# Antibody side chains at a helical surface of FAM13B

This site on human FAM13B poses a mixed chemical problem. Its helices place acidic and basic side chains close together, beside a phenylalanine, leucines and glutamines, so an antibody must cover nonpolar surface while finding partners for the polar groups it buries.

Target sequence: IPLDELQQGGHPDNEVPFIVRHVVDYIEEHGGLEQQGLFQVNGNAETVEWLRQRYDSGEEVDLVKEADVPSAISLLRFFLQELPEPVIPGSLHIHLMQLSQDYNNEDEFGRKLRFLLQQLPPVNYSLLKFLCRFLANVASHHEEIWSANSLAAVFGPDVFHIYTDVEDMKEQEIVSRIMAGLLENYYEFF

Starting antibody Fv: VH: QVQLVESGGGVVQPGRSLRLSCTASGFTFSSYGMHWVRQAPAKGLEWVATIWYLGYNVQYADSVKGRFTFSRDNSQDTLYLQLNSLRPEDTAVYYCARDQYPDEWAPYAFDIWGQGTMVTVSS VL: AIRMTQSPSSFSASTGDRVTITCRASQDIRSHVAWYQQKSGKAPKFLIYAASTLQSGVPSRFSGSGSGTDFTLTINSLQSEDFATYYCQQYYEWPLTFGQGTRVEIT

Co-folded model of the target and the binder:
């Protein structure tokens, strides 16, 4: 389902889709952000699929009773992966390649990235901002376990829909650098 | 050669509307971001709005948000600025301008300017 | 919004003079500054981008410098066609903003 169709009309703060807010709030409340390997562990496949189907049908979900943190993380990632259009739309991917031309000019790279984010549809921007705030908070509280680079490697592919493939190696490098930059410098970009 | 020509200015009463046009020639219009800049009599330059070559992302100055609408027609190489709910402080010469580089999403300098069209809002 | 403050607001000069116009940004904008020349009744003319890079066709007597918050446009030997109003502009972030202008008048 397209991202703009998932958000309720008339929402005053450009709020993210309910599933995303619900899952992130659960993860933040029930912790274990200090757990090593947390974002690399898959949740129980049956639990994740069951929860996914219930969110898709509009059923109420009680994450406290029915999930654990790995399952909630898996559900979040699955939501990002299953969007018909990635959070950073494919139409902007040519601009990703153009950013690589500015690798050695950090000021221009940052400036162009900031303007790229402002080309996003408002709903995409709000979701990206919300996700990056969450991940930056994880990185800041767990520096010994989770760096911006490590979180970017996990979530970058989901945000851009650019996954491991020999032909996509350059794009993967750009995606990782962009995501890491957003997490490291959250307040410069948002 | 490379040219931008504005039209549609005039004298109108407060609360009325005007539609400005800017016709481009001599370059690949669909590849460039485009801007509107205005200049009140005996005053400096004020950025009004920017539209990107893809047409989605229009940015507006706070002073005109909700009242002005910027659009482009790449098939006719023409920009439009719809000026609604005009106020006396909107009185200005309105220029269209081209962003410096084709196929860029980030703004740069404005390298080509039209001659401007005068909008006067008075009772 | 980033405020661009030019100084002086105006001044008189003679042909041959070295003219210096300053532009100060309210925050660090790196080198994302352009300069324009505007003669009375005409559209602005593009002179400089990236703080110091001259646009093709601009006479070499024009130069720009600065980074961060302080920027300078210099005309090294003023010619009769250079009497005009000059504007700086930042393109670092939305909203794009211009300085208020500096008017160079003939003595």
């Amino acid at each position: 389902i397209p991202l703009d169709e998932l958000q309720q009309g008339g929402h005053p703060d450009n709020e993210v889709p309910f599933i995303v807010r619900h899952v992130v709030d659960y993860i933040e409340e029930h912790g274990g952000l200090e757990q090593q390997g947390l974002f690399q562990v898959n949740g129980n496949a049956e639990t994740v699929e069951w929860l996914r189907q219930r969110y898709d049908s509009g059923e109420e979900v009680d994450l406290v009773k029915e999930a654990d943190v790995p399952s909630a993380i898996s559900l979040l990632r699955f939501f990002l992966q299953e969007l018909p259009e990635p959070v950073i739309p494919g139409s902007l991917h040519i601009h990703l390649m153009q950013l690589s031309q500015d690798y050695n000019n950090e000021d221009e790279f940052g400036r162009k990235l900031r303007f790229l984010l402002q080309q996003l549809p408002p709903v995409n921007y709000s979701l990206l901002k919300f996700l990056c705030r969450f991940l930056a908070n994880v990185a800041s509280h767990h520096e010994e376990i989770w760096s911006a680079n490590s979180l970017a490697a996990v979530f970058g592919p989901d945000v851009f829909h650019i996954y491991t493939d020999v032909e996509d190696m350059k794009e993967q490098e750009i995606v990782s650098r962009i995501m890491a930059g957003l997490l490291e410098n959250y307040y410069e970009f948002f | 050669q490379v040219q931008l020509v504005e039209s549609g200015g005039g004298v109108v009463q407060p609360g009325r509307s005007l539609r400005l046009s800017c016709t481009a020639s001599g370059f690949t219009f669909s590849s460039y971001g485009m801007h509107w800049v205005r200049q009140a009599p005996a005053k400096g330059l004020e950025w009004v709005a920017t539209i990107w070559y893809l047409g989605y992302n229009v940015q507006y100055a706070d002073s005109v948000k909700g009242r002005f609408t910027f659009s482009r027609d790449n098939s006719q190489d023409t920009l439009y600025l719809q000026l609604n709910s005009l106020r006396p402080e909107d009185t200005a010469v309105y220029y269209c301008a081209r962003d410096q580089y084709p196929d860029e999403w980030a703004p740069y300098a404005f390298d080509i300017w039209g001659q401007g069209t005068m909008v006067t809002v008075s009772s | 919004a980033i405020r661009m403050t030019q100084s002086p607001s105006s001044f008189s000069a003679s042909t041959g003079d070295r003219v210096t116009i300053t532009c100060r940004a309210s925050q660090d904008i790196r080198s994302h500054v352009a300069w324009y020349q505007q003669k009375s009744g005409k559209a602005p003319k593009f002179l400089i981008y990236a703080a110091s890079t001259l646009q093709s066709g601009v006479p070499s007597r024009f130069s720009g410098s600065g980074s961060g918050t302080d920027f300078t446009l210099t005309i090294n030997s003023l010619q009769s066609e250079d009497f005009a109003t000059y504007y700086c502009q930042q393109y670092y972030e939305w909203p794009l903003t211009f300085g208020q202008g500096t008017r160079v008048e003939i003595t």

All structures and effects here are computed, and none comes from a binding measurement. Numbering is sequential along each chain and follows no antibody scheme. Each trial alters the reference, the best design so far.

## 1. Light-chain Y91Q

Y91Q in CDR-L3 is predicted to impair binding severely. The tyrosine lies against target R111 and hydrogen-bonds to it through its backbone, whereas the glutamine variant cannot be placed reliably. Glutamine offers the same backbone groups, so the missing ring is the likely cause.

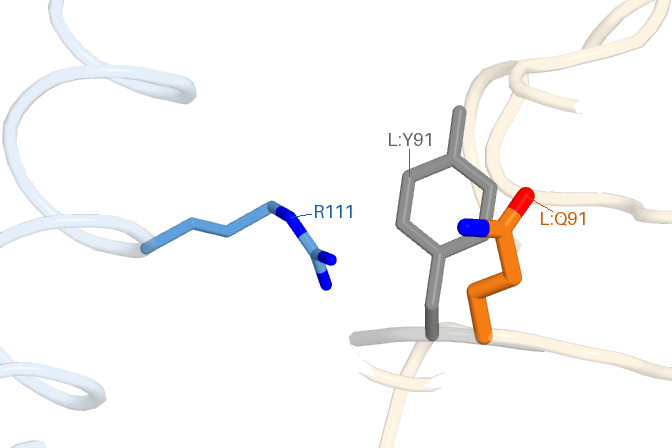
Light-chain Y91Q near target R111, with the old side chain gray, the new one orange and target residues blue. These views use one predicted model apiece and draw its polar contacts as dashes; the discussion ignores those that don't recur across predictions.

## 2. Heavy-chain W105M + light-chain Y91K

With W105M + Y91K, predicted affinity is far lower. Heavy-chain W105 in CDR-H3 spreads across target H95, Q98, L99, K112, F115 and L116, a surface that methionine would probably cover less well. Light-chain lysine would also bring positive charge toward target R111. The variant's placement is uncertain, and the two mutations' effects cannot be separated.

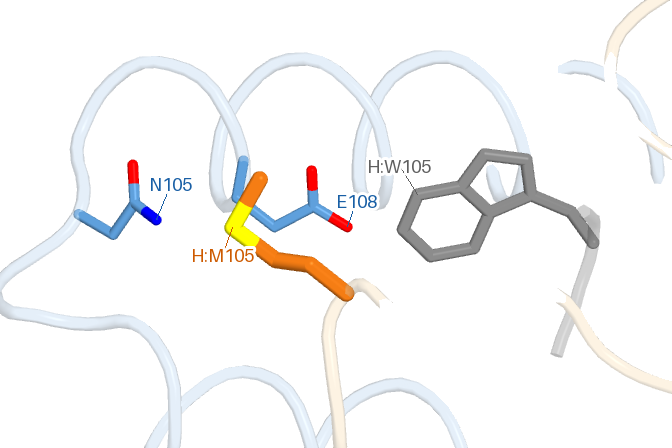
Heavy-chain W105M with target N105 and E108, the old binder overlaid on the new pose.

## 3. Light-chain H32Y

H32Y in CDR-L1 is predicted to improve binding, and this variant becomes the reference. Histidine touches and hydrogen-bonds to target R111. Tyrosine gives up that bond but rests against target D107 and R111, bonding to the backbones of D107 and E108 and to the E108 side chain. Its longer reach and hydroxyl appear to suit this acidic edge. Light-chain R30 also gains a salt bridge to target E188, although some heavy-chain hydrogen bonds disappear.

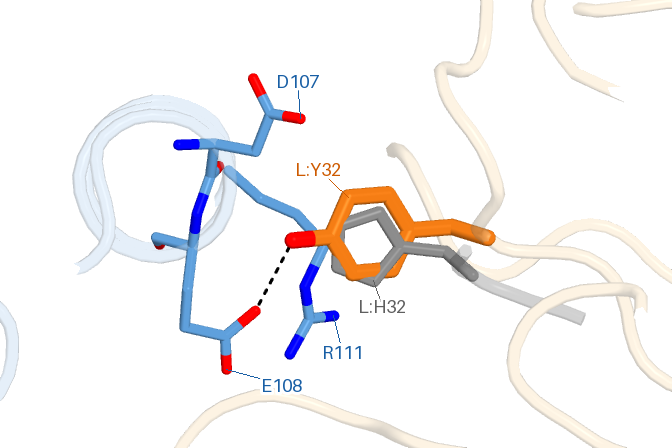
Light-chain H32Y with target D107, E108 and R111.

## 4. Heavy-chain P107W

The modelled interaction gets much weaker with P107W. This CDR-H3 proline sits against target F115 while its backbone bonds to target R111. With tryptophan, no dependable binding arrangement emerges. The large ring may not fit, or the loop may need proline's rigidity.

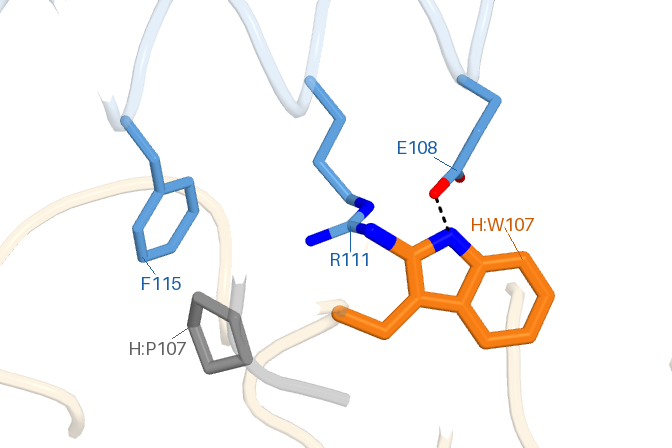
Heavy-chain P107W with target E108, R111 and F115.

## 5. Light-chain W94H

W94H in CDR-L3 leaves predicted affinity about the same, so the reference stands. Histidine still touches target F115 and Q118, though the hydrogen bond from this position's backbone to Q118 is lost. A smaller ring seems sufficient here.

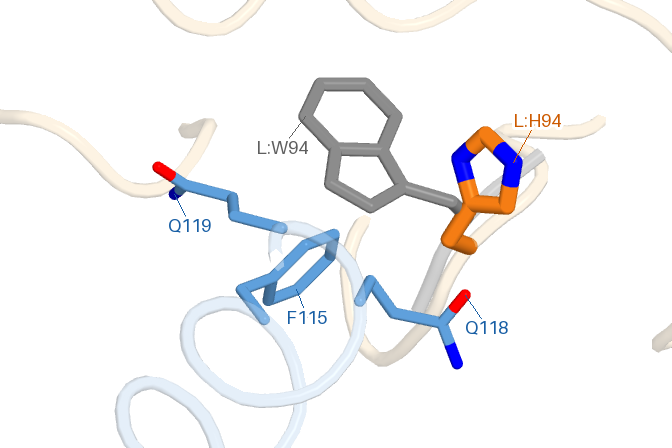
Light-chain W94H with target F115, Q118 and Q119.

## 6. Light-chain W94Y

Predicted affinity is higher with W94Y, which is carried forward. Like tryptophan, tyrosine lies against target F115 and Q118 and bonds to Q118 through its backbone. The contacts do not explain the gain, though a subtly better fit is possible.

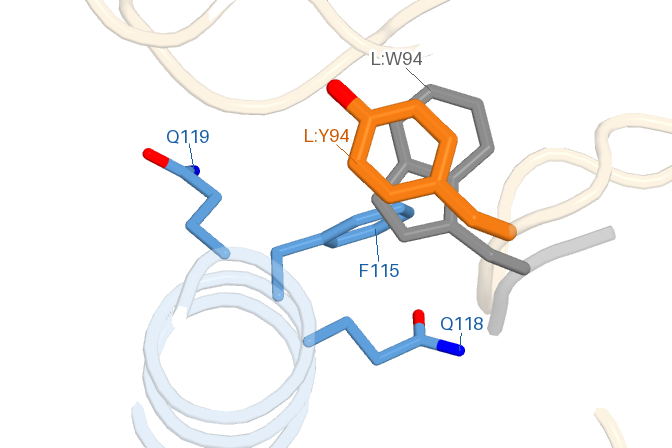
Light-chain W94Y with target F115, Q118 and Q119.

## 7. Heavy-chain P107R

P107R is predicted to impair binding greatly. The antibody shifts to a different pose, where arginine touches target F115 but lacks the backbone bond to target R111 and puts a like charge beside it. Repulsion may contribute, but neutral tryptophan also fares badly, suggesting that proline's compact, constrained shape matters.

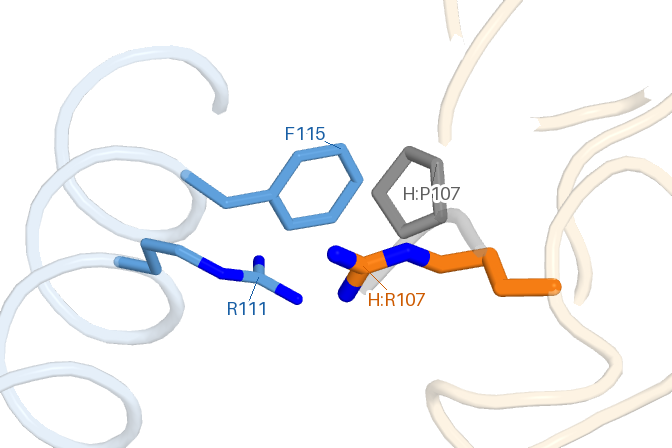
Heavy-chain P107R with target R111 and F115.

## 8. Heavy-chain L54S

The modelled interaction is essentially unchanged by L54S in CDR-H2, and leucine stays. Neither side chain touches the target consistently, which fits the neutral result, even though some CDR-H3 contacts with target Q98 are lost.

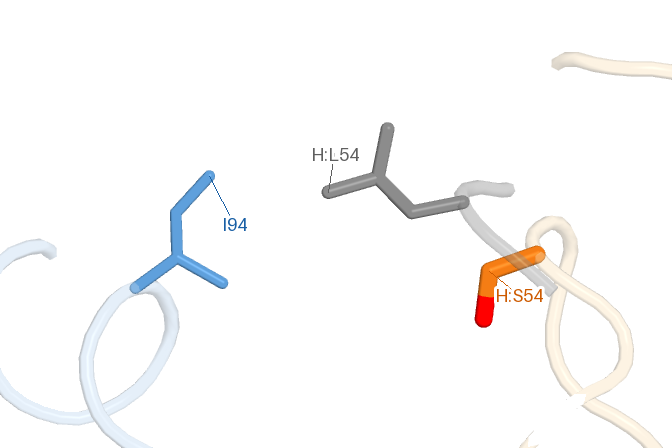
Heavy-chain L54S with target I94.

## 9. Heavy-chain Y108K

Y108K in CDR-H3 makes little difference to predicted affinity and is not kept. Tyrosine hydrogen-bonds to target E108, R111 and K112. Lysine instead forms a salt bridge with E108 while lying against the positively charged R111. On such a mixed surface, attraction and repulsion may roughly cancel.

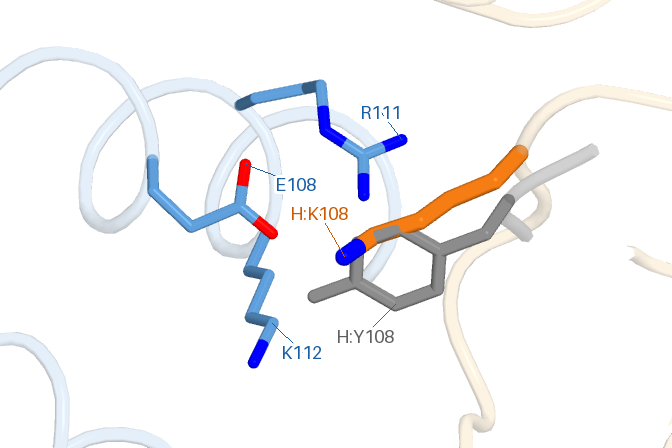
Heavy-chain Y108K with target E108, R111 and K112.

## 10. Heavy-chain L54D + V58K

With L54D + V58K in CDR-H2, the modelled interaction gets stronger, and both mutations enter the reference. Neither original residue has a lasting target contact. Aspartate now hydrogen-bonds to target H95, while lysine only grazes target Q119. Neighbouring heavy-chain Q59 gains bonds to target Q119 and the Q118 backbone, as CDR-H3 loses some contact with target Q98 and F115. CDR-H2 may settle more favorably, but neither mutation can be credited alone.

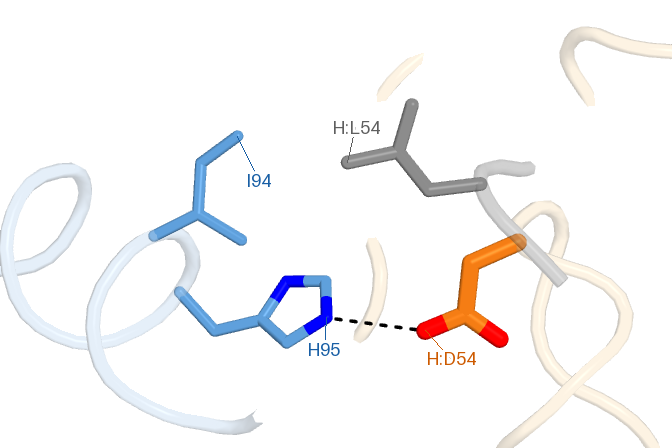
Heavy-chain L54D with target I94 and H95.

## 11. Light-chain Y94W

Y94W lowers predicted affinity, so tyrosine remains. Both rings make the same contacts with target F115 and Q118. Elsewhere, heavy-chain W105 gains contacts while heavy-chain W52 and D54 lose theirs with target H95. The effect may therefore be indirect, and the preference for tyrosine agrees with trial 6.

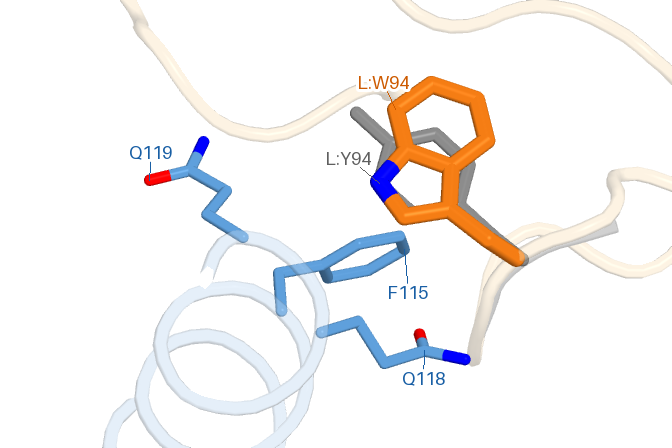
Light-chain Y94W with target F115, Q118 and Q119.

## 12. Heavy-chain N57L

Predicted binding holds level with N57L in CDR-H2, and the reference is unchanged. Asparagine's hydrogen bond to target Q119 gives way to leucine's nonpolar contact with target H95 and Q119. Heavy-chain W52 loses touch with those residues, and heavy-chain D54 loses its bond to H95. The exchange appears roughly even.

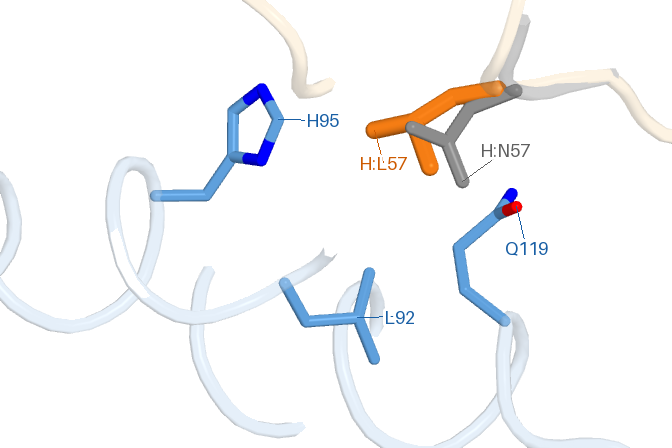
Heavy-chain N57L with target L92, H95 and Q119.

## 13. Heavy-chain Q59Y + E104Y

Q59Y + E104Y gives similar predicted affinity and is not adopted. At position 59, hydrogen bonds to target Q118 and Q119 are replaced by simple contact with Q118. At position 104, tyrosine trades a salt bridge with target K112 for contact with that lysine and a bond to target E108, which heavy-chain Y108 releases. The mutations could each be neutral or could offset one another.

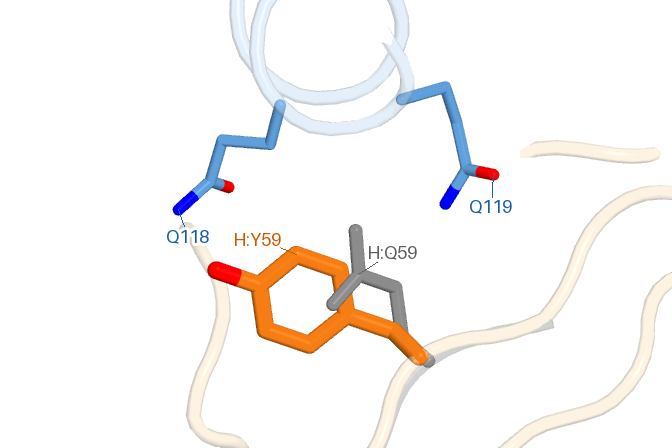
Heavy-chain Q59Y with target Q118 and Q119.

## 14. Light-chain Y91R

Y91R makes the modelled interaction far weaker and is discarded. Tyrosine's backbone bonds to target R111, but the arginine variant finds no trustworthy position on the target. Repulsion is plausible, yet neutral glutamine is also costly, so the ring may be needed to shape the antibody's surface around R111.

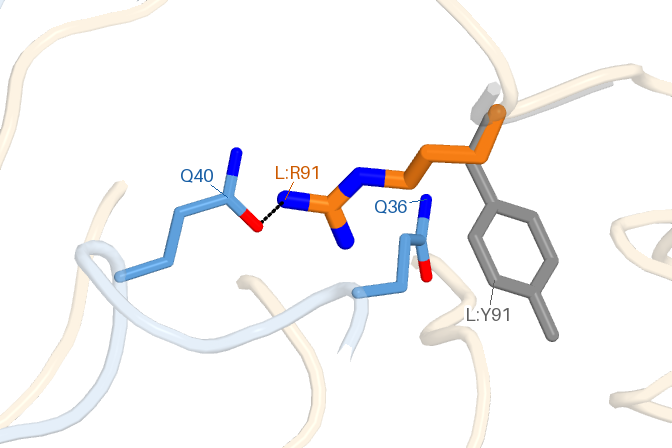
Light-chain Y91R with target Q36 and Q40, the old binder overlaid on the new pose.

## What the predictions favor

The best design comes from trial 10 and combines light-chain H32Y + W94Y with heavy-chain L54D + V58K. Its predicted binding is far better than that of the start, and its interface is modelled with confidence.

Final sequence: VH: QVQLVESGGGVVQPGRSLRLSCTASGFTFSSYGMHWVRQAPAKGLEWVATIWYDGYNKQYADSVKGRFTFSRDNSQDTLYLQLNSLRPEDTAVYYCARDQYPDEWAPYAFDIWGQGTMVTVSS VL: AIRMTQSPSSFSASTGDRVTITCRASQDIRSYVAWYQQKSGKAPKFLIYAASTLQSGVPSRFSGSGSGTDFTLTINSLQSEDFATYYCQQYYEYPLTFGQGTRVEIT

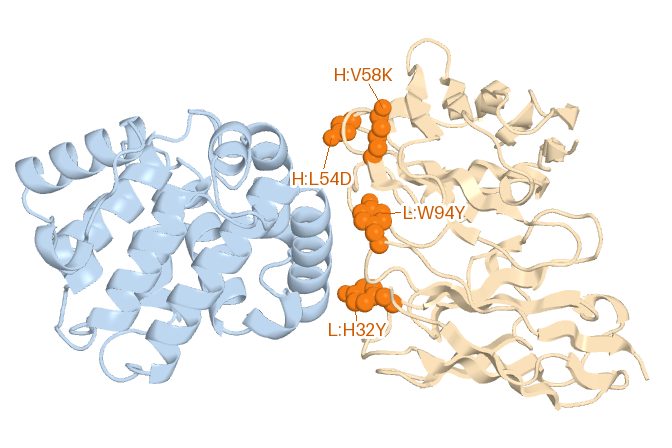
The final complex, with the target pale blue, the binder pale orange and side chains that differ from the start as orange spheres.

The modelled interface centres on target R111 and F115. Around them, the predictions favor proline at heavy-chain 107 and tyrosine at light-chain 32, 91 and 94, with Y32 reaching the acidic target residues D107 and E108. Heavy-chain W105 covers target H95, K112 and L116, although it is never varied alone. Near target H95 and Q119, heavy-chain D54 and K58 are favored as a pair.

Heavy-chain 57 and 108, and 59 together with 104, accept different chemistry without predicted gain. The changes to avoid are flexible polar or basic side chains at light-chain 91, bulky replacements for heavy-chain P107 and, less severely, tryptophan at light-chain 94.